Designing a nanobody against the PUA domain of E. coli glutamate 5-kinase

A histidine on a beta strand marks the middle of this site on the PUA domain of Escherichia coli glutamate 5-kinase, offering a binder both a ring to lean on and a backbone to pair with. All structures here are computed, and each effect on binding reflects how a model judged the interface rather than any measurement.

Target: AGEITVDEGATAAILERGSSLLPKGIKSVTGNFSRGEVIRICNLEGRDIAHGVSRYNSDALRRIAGHHSQEIDAILGYE

Starting nanobody: EVQLVESGGGLVQPGGSLRLSCAASGRTSSIEVMAWYRQAPGKGRELVAGITRGGGTVYADSVKGRFTISRDNAKNTLYLQMNSLRPEDTAVYYCAAGIPHPGILILNVPSNWDYWGQGTLVTVSS

Co-folded model of the target and the binder:
Amino acid sequence: AGEITVDEGATAAILERGSSLLPKGIKSVTGNFSRGEVIRICNLEGRDIAHGVSRYNSDALRRIAGHHSQEIDAILGYE
Amino acid sequence: EVQLVESGGGLVQPGGSLRLSCAASGRTSSIEVMAWYRQAPGKGRELVAGITRGGGTVYADSVKGRFTISRDNAKNTLYLQMNSLRPEDTAVYYCAAGIPHPGILILNVPSNWDYWGQGTLVTVSS
């Protein structure tokens, strides 16, 4: 199964503020998954904090992890 | 452009069962993931269960083994089978749907969902 690890800012945004997860907050992507699969979201200590559904497959997500939202189209192509 | 209508709520005794339905209409082909949420009096909305187009599911710990989420893609209908109901399950139950967006839909975060139904009340009481 696939999972992503998020930084402390993203962890707080999810758990405390109920905010969206931005690619900038992603530290790493583990496993292989297709768009639309359920993935686990973990903090830096490896604890599960949430579940998500990614519009991006695992390869694409690895390319955009850590980048600002404005950069996504350039990294993946325009769409 | 997507409308969600819940039904099936009602009054039931502890230990009983109910089946909730959520009929989706409009541009339903864009729906990537659906969920049931609930809101008890004085509390925030919480995720009960989610299901993806491909059939992957997630359940809140409090309902595992008692509730089953399912979806009939041909009928564009989401179901929640609720067994072994407890007073703590009393809440307004909401259907939610997510469409593709850049990024990740966090199933546990209410603001991440694109469409919501109006809710159906489930009361578990003697």

Numbering is sequential along each chain, not by an antibody scheme. The binder's CDR3 lies along that strand, with Gly103, Leu105 and Leu107 making backbone hydrogen bonds to target Arg55, Val53 and His51. Each trial modifies the working design, meaning the best so far, and replacements carry forward only when they improve on it.

The first trial, Leu107Ile in CDR3, ranks lower. Isoleucine keeps the backbone bond and the contacts with target His51 and Gly52, and adds Val38 and Val53. Nearby, binder Ile104 and Ile106 lose target Leu61 and Ile41. Branching closer to the backbone may shift the loop, though the contacts do not settle the cause.

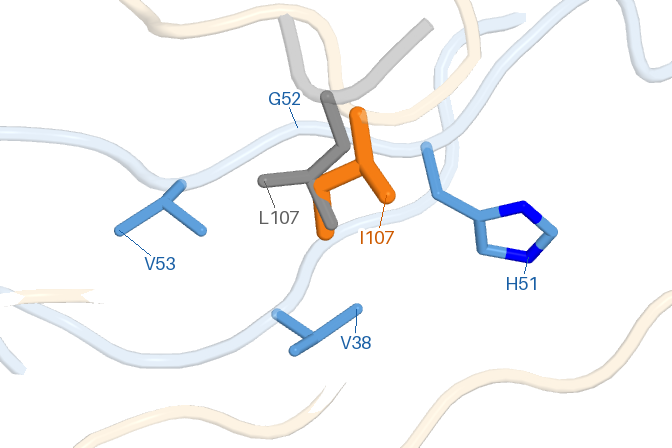
Leu107Ile, with the old side chain gray, the new one orange, and target Val38, His51, Gly52 and Val53 blue. The close-ups each come from a single predicted structure, whose polar contacts are dashed; the text goes by what most predictions agree on, which may be fewer bonds.

Val109Asn, further along CDR3, leaves the ranking about the same. Like valine, asparagine rests on target Gly18, and its amide adds hydrogen bonds to the backbone of Ile14 and Ser19. These may only repay the cost of taking an amide out of water.

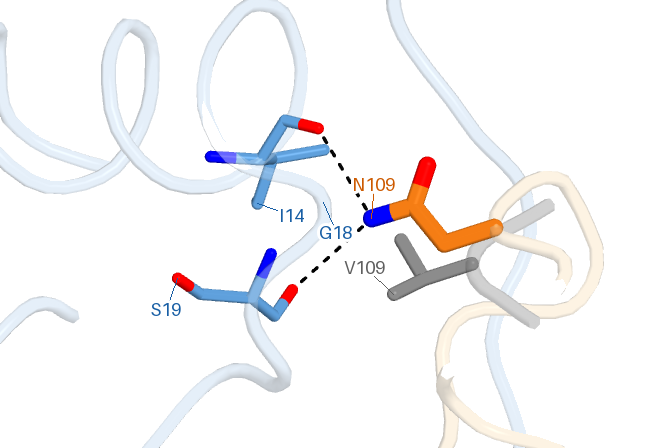
Val109Asn beside target Ile14, Gly18 and Ser19.

Pro102Leu + Asn112Tyr, both in CDR3, brings no clear predicted change. Proline only grazes target Arg55 and Tyr56, whereas leucine meets target Leu22. Tyrosine turns a faint touch on target Ser19 and Ser20 into packing and hydrogen bonds to their backbone, and also covers Gly18. Extra contact with this small, polar loop seems worth little.

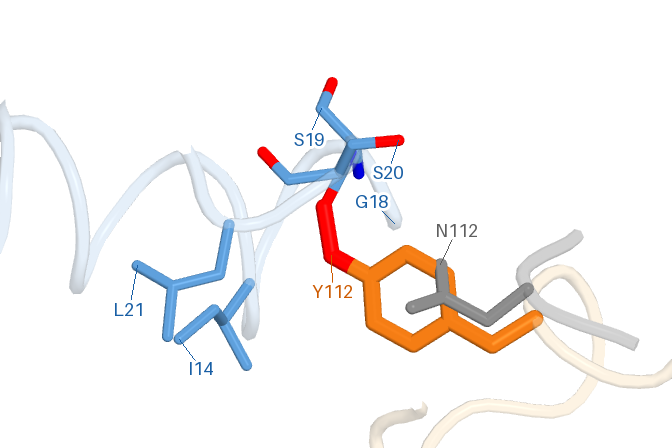
Asn112Tyr with target Gly18, Ser19, Ser20 and Leu21.

With Pro100Glu + Leu107Ser in CDR3, the modelled interface deteriorates sharply. Beforehand, proline sits against target Arg55 and leucine against His51 and Gly52. Afterwards the binder cannot be placed reliably, so its contacts are unknown. Losing leucine's nonpolar cover over the strand is a plausible cause, but the new charge could also be responsible.

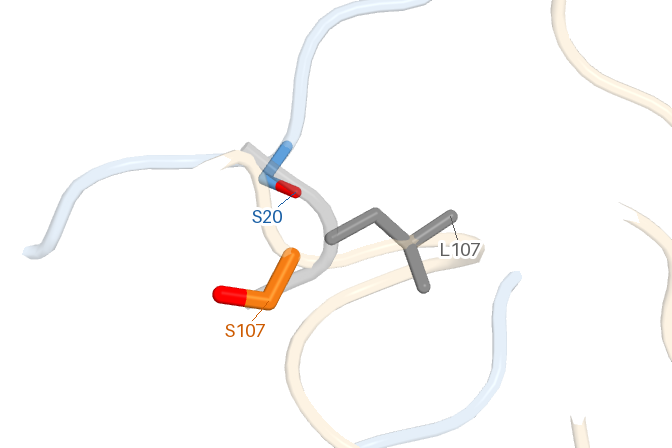
Leu107Ser near target Ser20, with the old binder laid onto the new pose.

Asn112Leu performs about as well as the working design in silico. Leucine lies against target Ser19 and Ser20, which asparagine hardly reaches, but serines probably offer it little hydrophobic surface to bury.

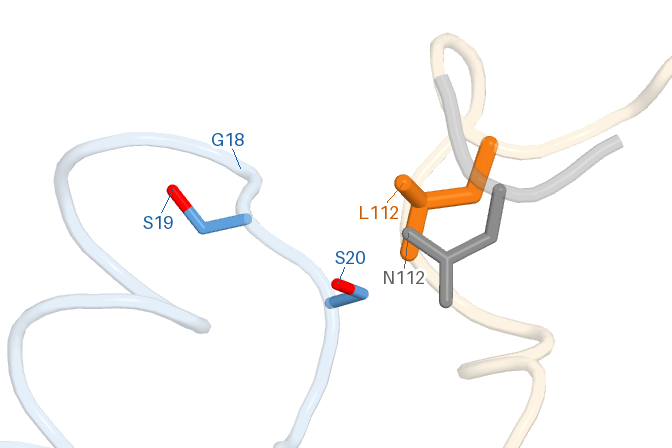
Asn112Leu next to target Gly18, Ser19 and Ser20.

Val58Thr + Gly103Ser gives a large predicted loss. Valine, in CDR2, originally touches target Val38 and His51, while glycine bonds to the Arg55 backbone. The new pose is too uncertain to read. Either added hydroxyl might be poorly accommodated, and the trial cannot separate them.

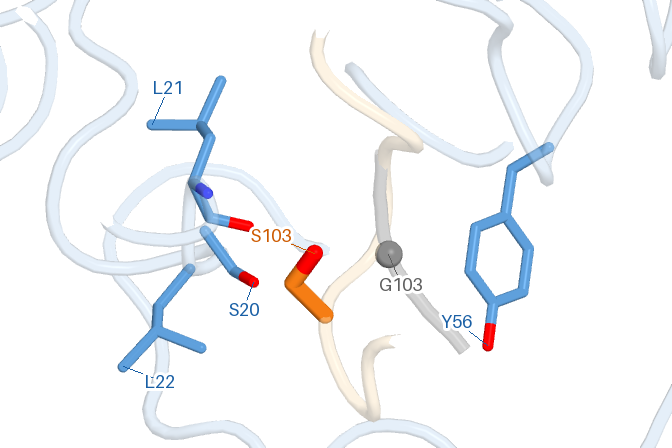
Gly103Ser with target Ser20, Leu21, Leu22 and Tyr56.

Val58Ala ranks level with the working design. The smaller side chain gives up target Val38 but still touches His51, suggesting that the Val38 contact is dispensable. Elsewhere, binder Gly103 loses its bond to target Arg55, and binder Asn112 gains one to target Ser20.

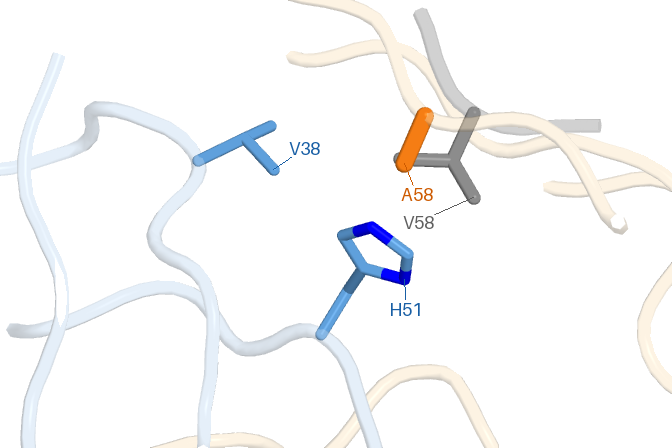
Val58Ala facing target Val38 and His51.

Val109Gln makes a poorer predicted binder. Glutamine retains target Gly18 and hydrogen-bonds to the Ile14 backbone, but lacks the second bond that asparagine makes. A longer, more flexible amide may cost more to hold in place than it returns. A new salt bridge from binder Glu32 to target Arg35 does not rescue it.

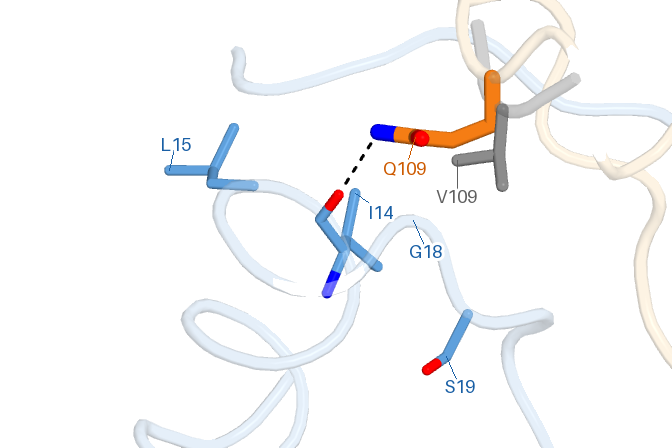
Val109Gln among target Ile14, Leu15, Gly18 and Ser19.

Pro102Met ranks higher and enters the working design. Where proline skims target Arg55 and Tyr56, methionine brushes Leu22, Pro23, Tyr56, Ser69 and Ile72, and binder Pro100 picks up target Ser54. Such light contacts do not really explain the result, although removing the proline ring may let the loop settle. Binder Ile104 loses target Leu61 here too, so that loss alone is a poor guide.

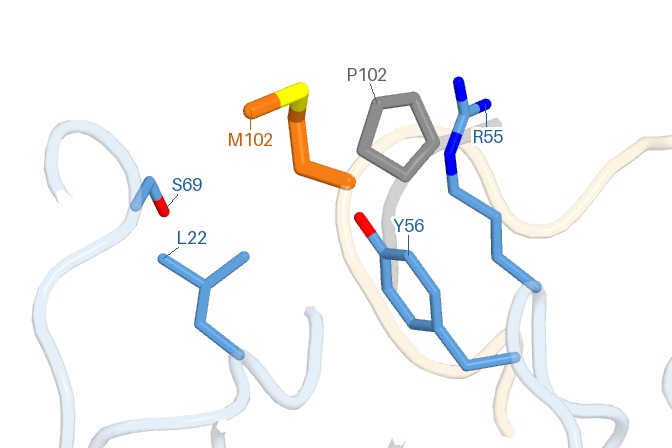
Pro102Met near target Leu22, Arg55, Tyr56 and Ser69.

Val58Ala + Gly103Pro yields a slight predicted gain, and both replacements join Met102. Alanine again keeps only target His51. Proline preserves glycine's backbone bond to target Arg55 and sets its ring against Pro23 and Tyr56, perhaps also stiffening the loop. Since Val58Ala alone is neutral, proline is the likelier contributor, though that comparison comes from an earlier background.

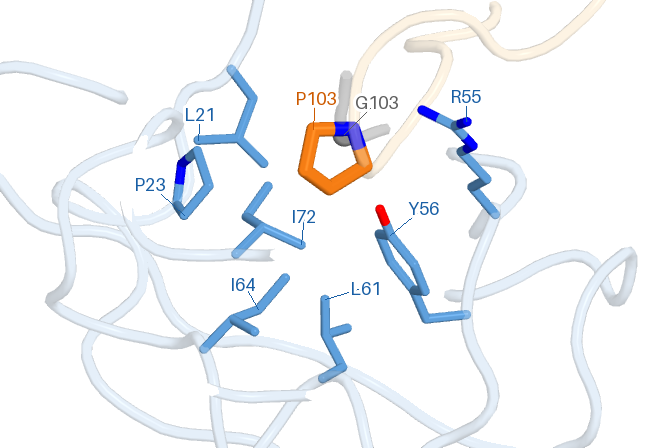
Gly103Pro with target Leu21, Pro23, Arg55, Tyr56 and Leu61.

With Pro100Leu, the modelled interface improves, and the replacement is kept. Leucine maintains proline's contact with target Arg55 and extends to Val53. It probably helps by covering a nonpolar patch on the strand that CDR3 already pairs with.

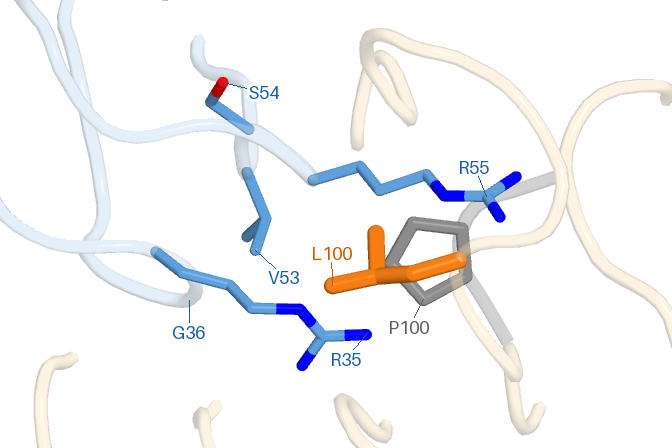
Pro100Leu alongside target Arg35, Val53, Ser54 and Arg55.

Val109Ala makes little difference to the ranking. Valine by now touches both target Ile14 and Gly18, and alanine keeps only Gly18, so the Ile14 contact appears to matter little. Valine stays.

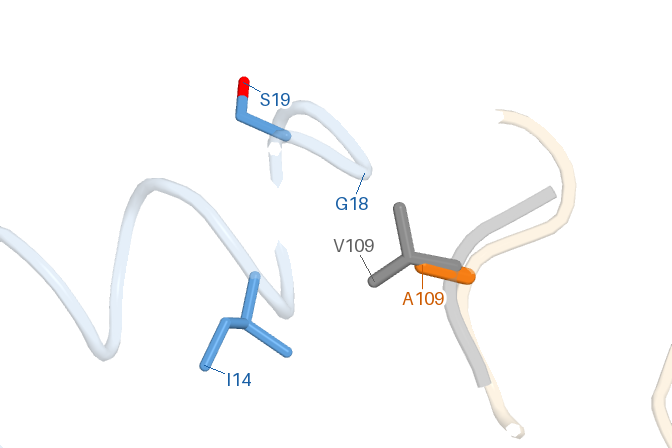
Val109Ala opposite target Ile14, Gly18 and Ser19.

Met102Tyr is a comparable predicted binder, so methionine remains. In the working design it makes only glancing contact with target Ser20 and Arg55, while tyrosine rests on Ser20. This fits a position with no well-defined pocket to fill.

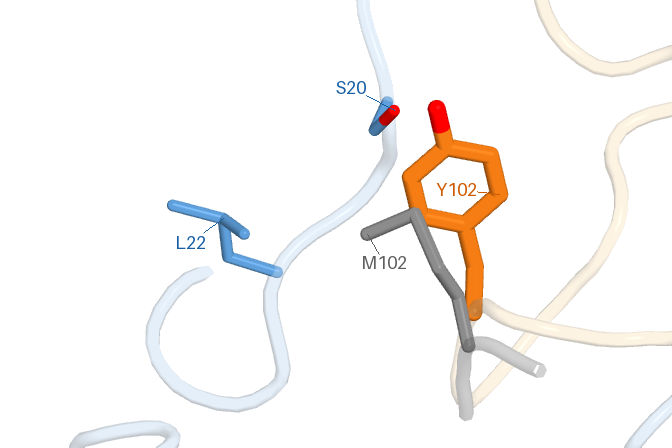
Met102Tyr by target Ser20 and Leu22.

Leu105Tyr, in the middle of CDR3, underperforms in silico. Both residues make the backbone bond to target Val53, but with tyrosine, binder Val33 in CDR1 loses its own contact with Val53. The ring may crowd the space between the two loops.

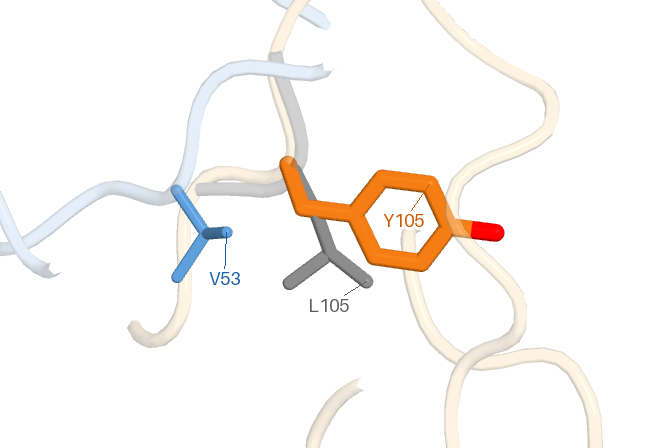
Leu105Tyr at target Val53.

Asn112Leu, tried on the updated working design, again leaves the ranking essentially unmoved. Leucine firms up the faint contact with target Ser19 and Ser20. Binder Val33 also leaves target Val53, which suggests that this loss cannot by itself explain the previous trial.

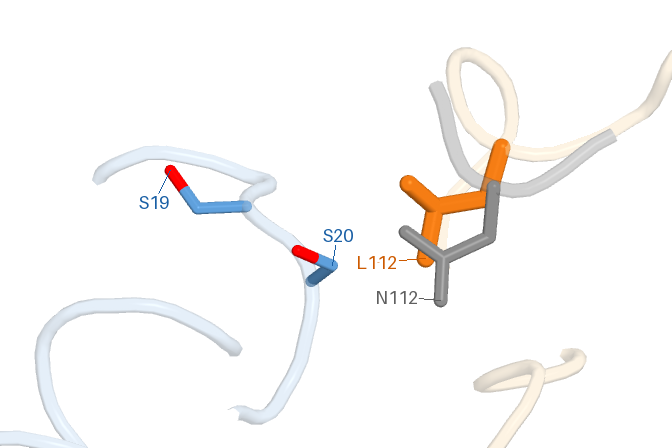
Asn112Leu with target Ser19 and Ser20.

Pro103Met produces neither a clear predicted gain nor a loss. Methionine keeps the bond to target Arg55 and the contacts with Pro23 and Tyr56, and reaches Leu21, Leu22, Ile26, Leu61 and Ile64. Meanwhile binder Ile104 loses target Leu21 and Leu61 and gains Gly52. The two neighbours seem to compete for one hydrophobic pocket.

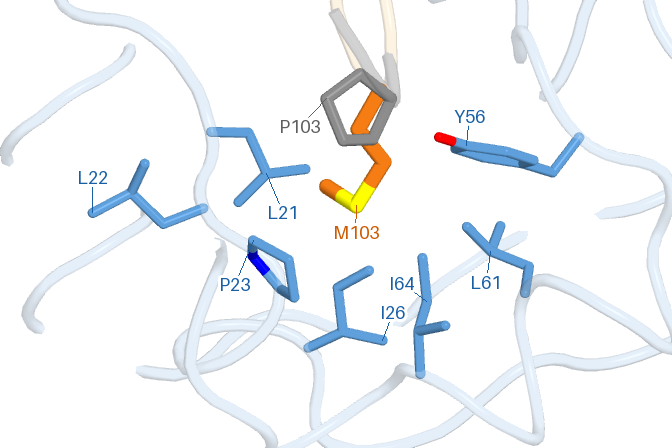
Pro103Met amid target Leu21, Pro23, Ile26, Tyr56, Leu61 and Ile64.

Leu100Tyr ranks lower. Tyrosine retains target Val53 and Arg55 and adds Arg35 and Ser54, while binder Thr52 gains target Gly36. The backbone at position 100 now hydrogen-bonds to target Arg55, but binder His101 loses its equivalent bond. The bulkier ring may push the loop into a less favourable arrangement despite the added contacts.

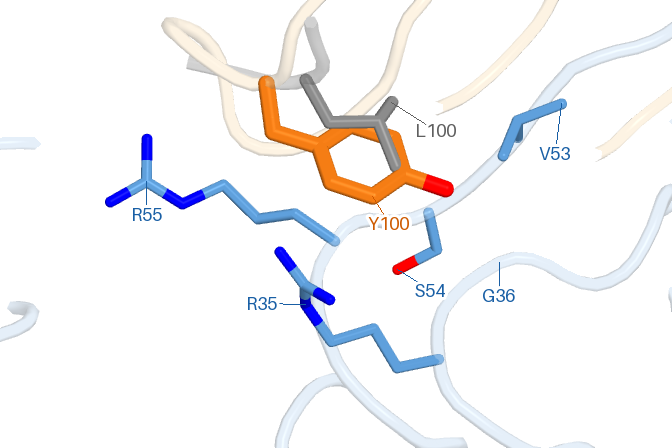
Leu100Tyr with target Arg35, Gly36, Val53, Ser54 and Arg55.

The best design overall carries Val58Ala + Pro100Leu + Pro102Met + Gly103Pro. It is a far better predicted binder than the starting nanobody, and its interface is modelled with confidence.

Final nanobody: EVQLVESGGGLVQPGGSLRLSCAASGRTSSIEVMAWYRQAPGKGRELVAGITRGGGTAYADSVKGRFTISRDNAKNTLYLQMNSLRPEDTAVYYCAAGILHMPILILNVPSNWDYWGQGTLVTVSS

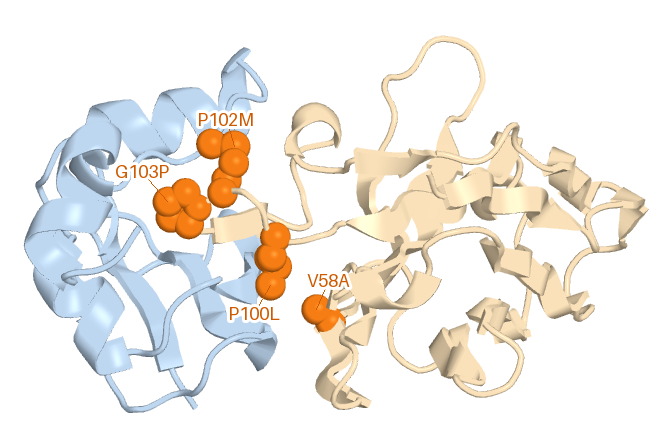
The whole final complex, with the target pale blue, the binder pale orange and the side chains that differ from the start as orange spheres.

The predictions favor a CDR3 that pairs with the target strand through the backbone of binder positions 103, 105 and 107. Between them, Ile104 covers target Leu21, Ser54 and Leu61, and Ile106 covers target Ile14, Leu21 and Ile41. Binder Asn108 and Ser111 add hydrogen bonds to the target backbone. None of those four side chains is varied, so their importance is inferred from the structure.

Around that core, the models prefer leucine at binder positions 100, 105 and 107, methionine or tyrosine at 102, and nonpolar proline or methionine at 103. A small side chain suffices at 58 and 109, and enlarging 112 brings no evident benefit. They disfavor tyrosine at 100 or 105, isoleucine at 107 and glutamine at 109, and most strongly the polar pairs Pro100Glu + Leu107Ser and Val58Thr + Gly103Ser. Well-fitted aliphatic side chains along the paired strand appear to matter more to predicted binding than simply touching more of the target.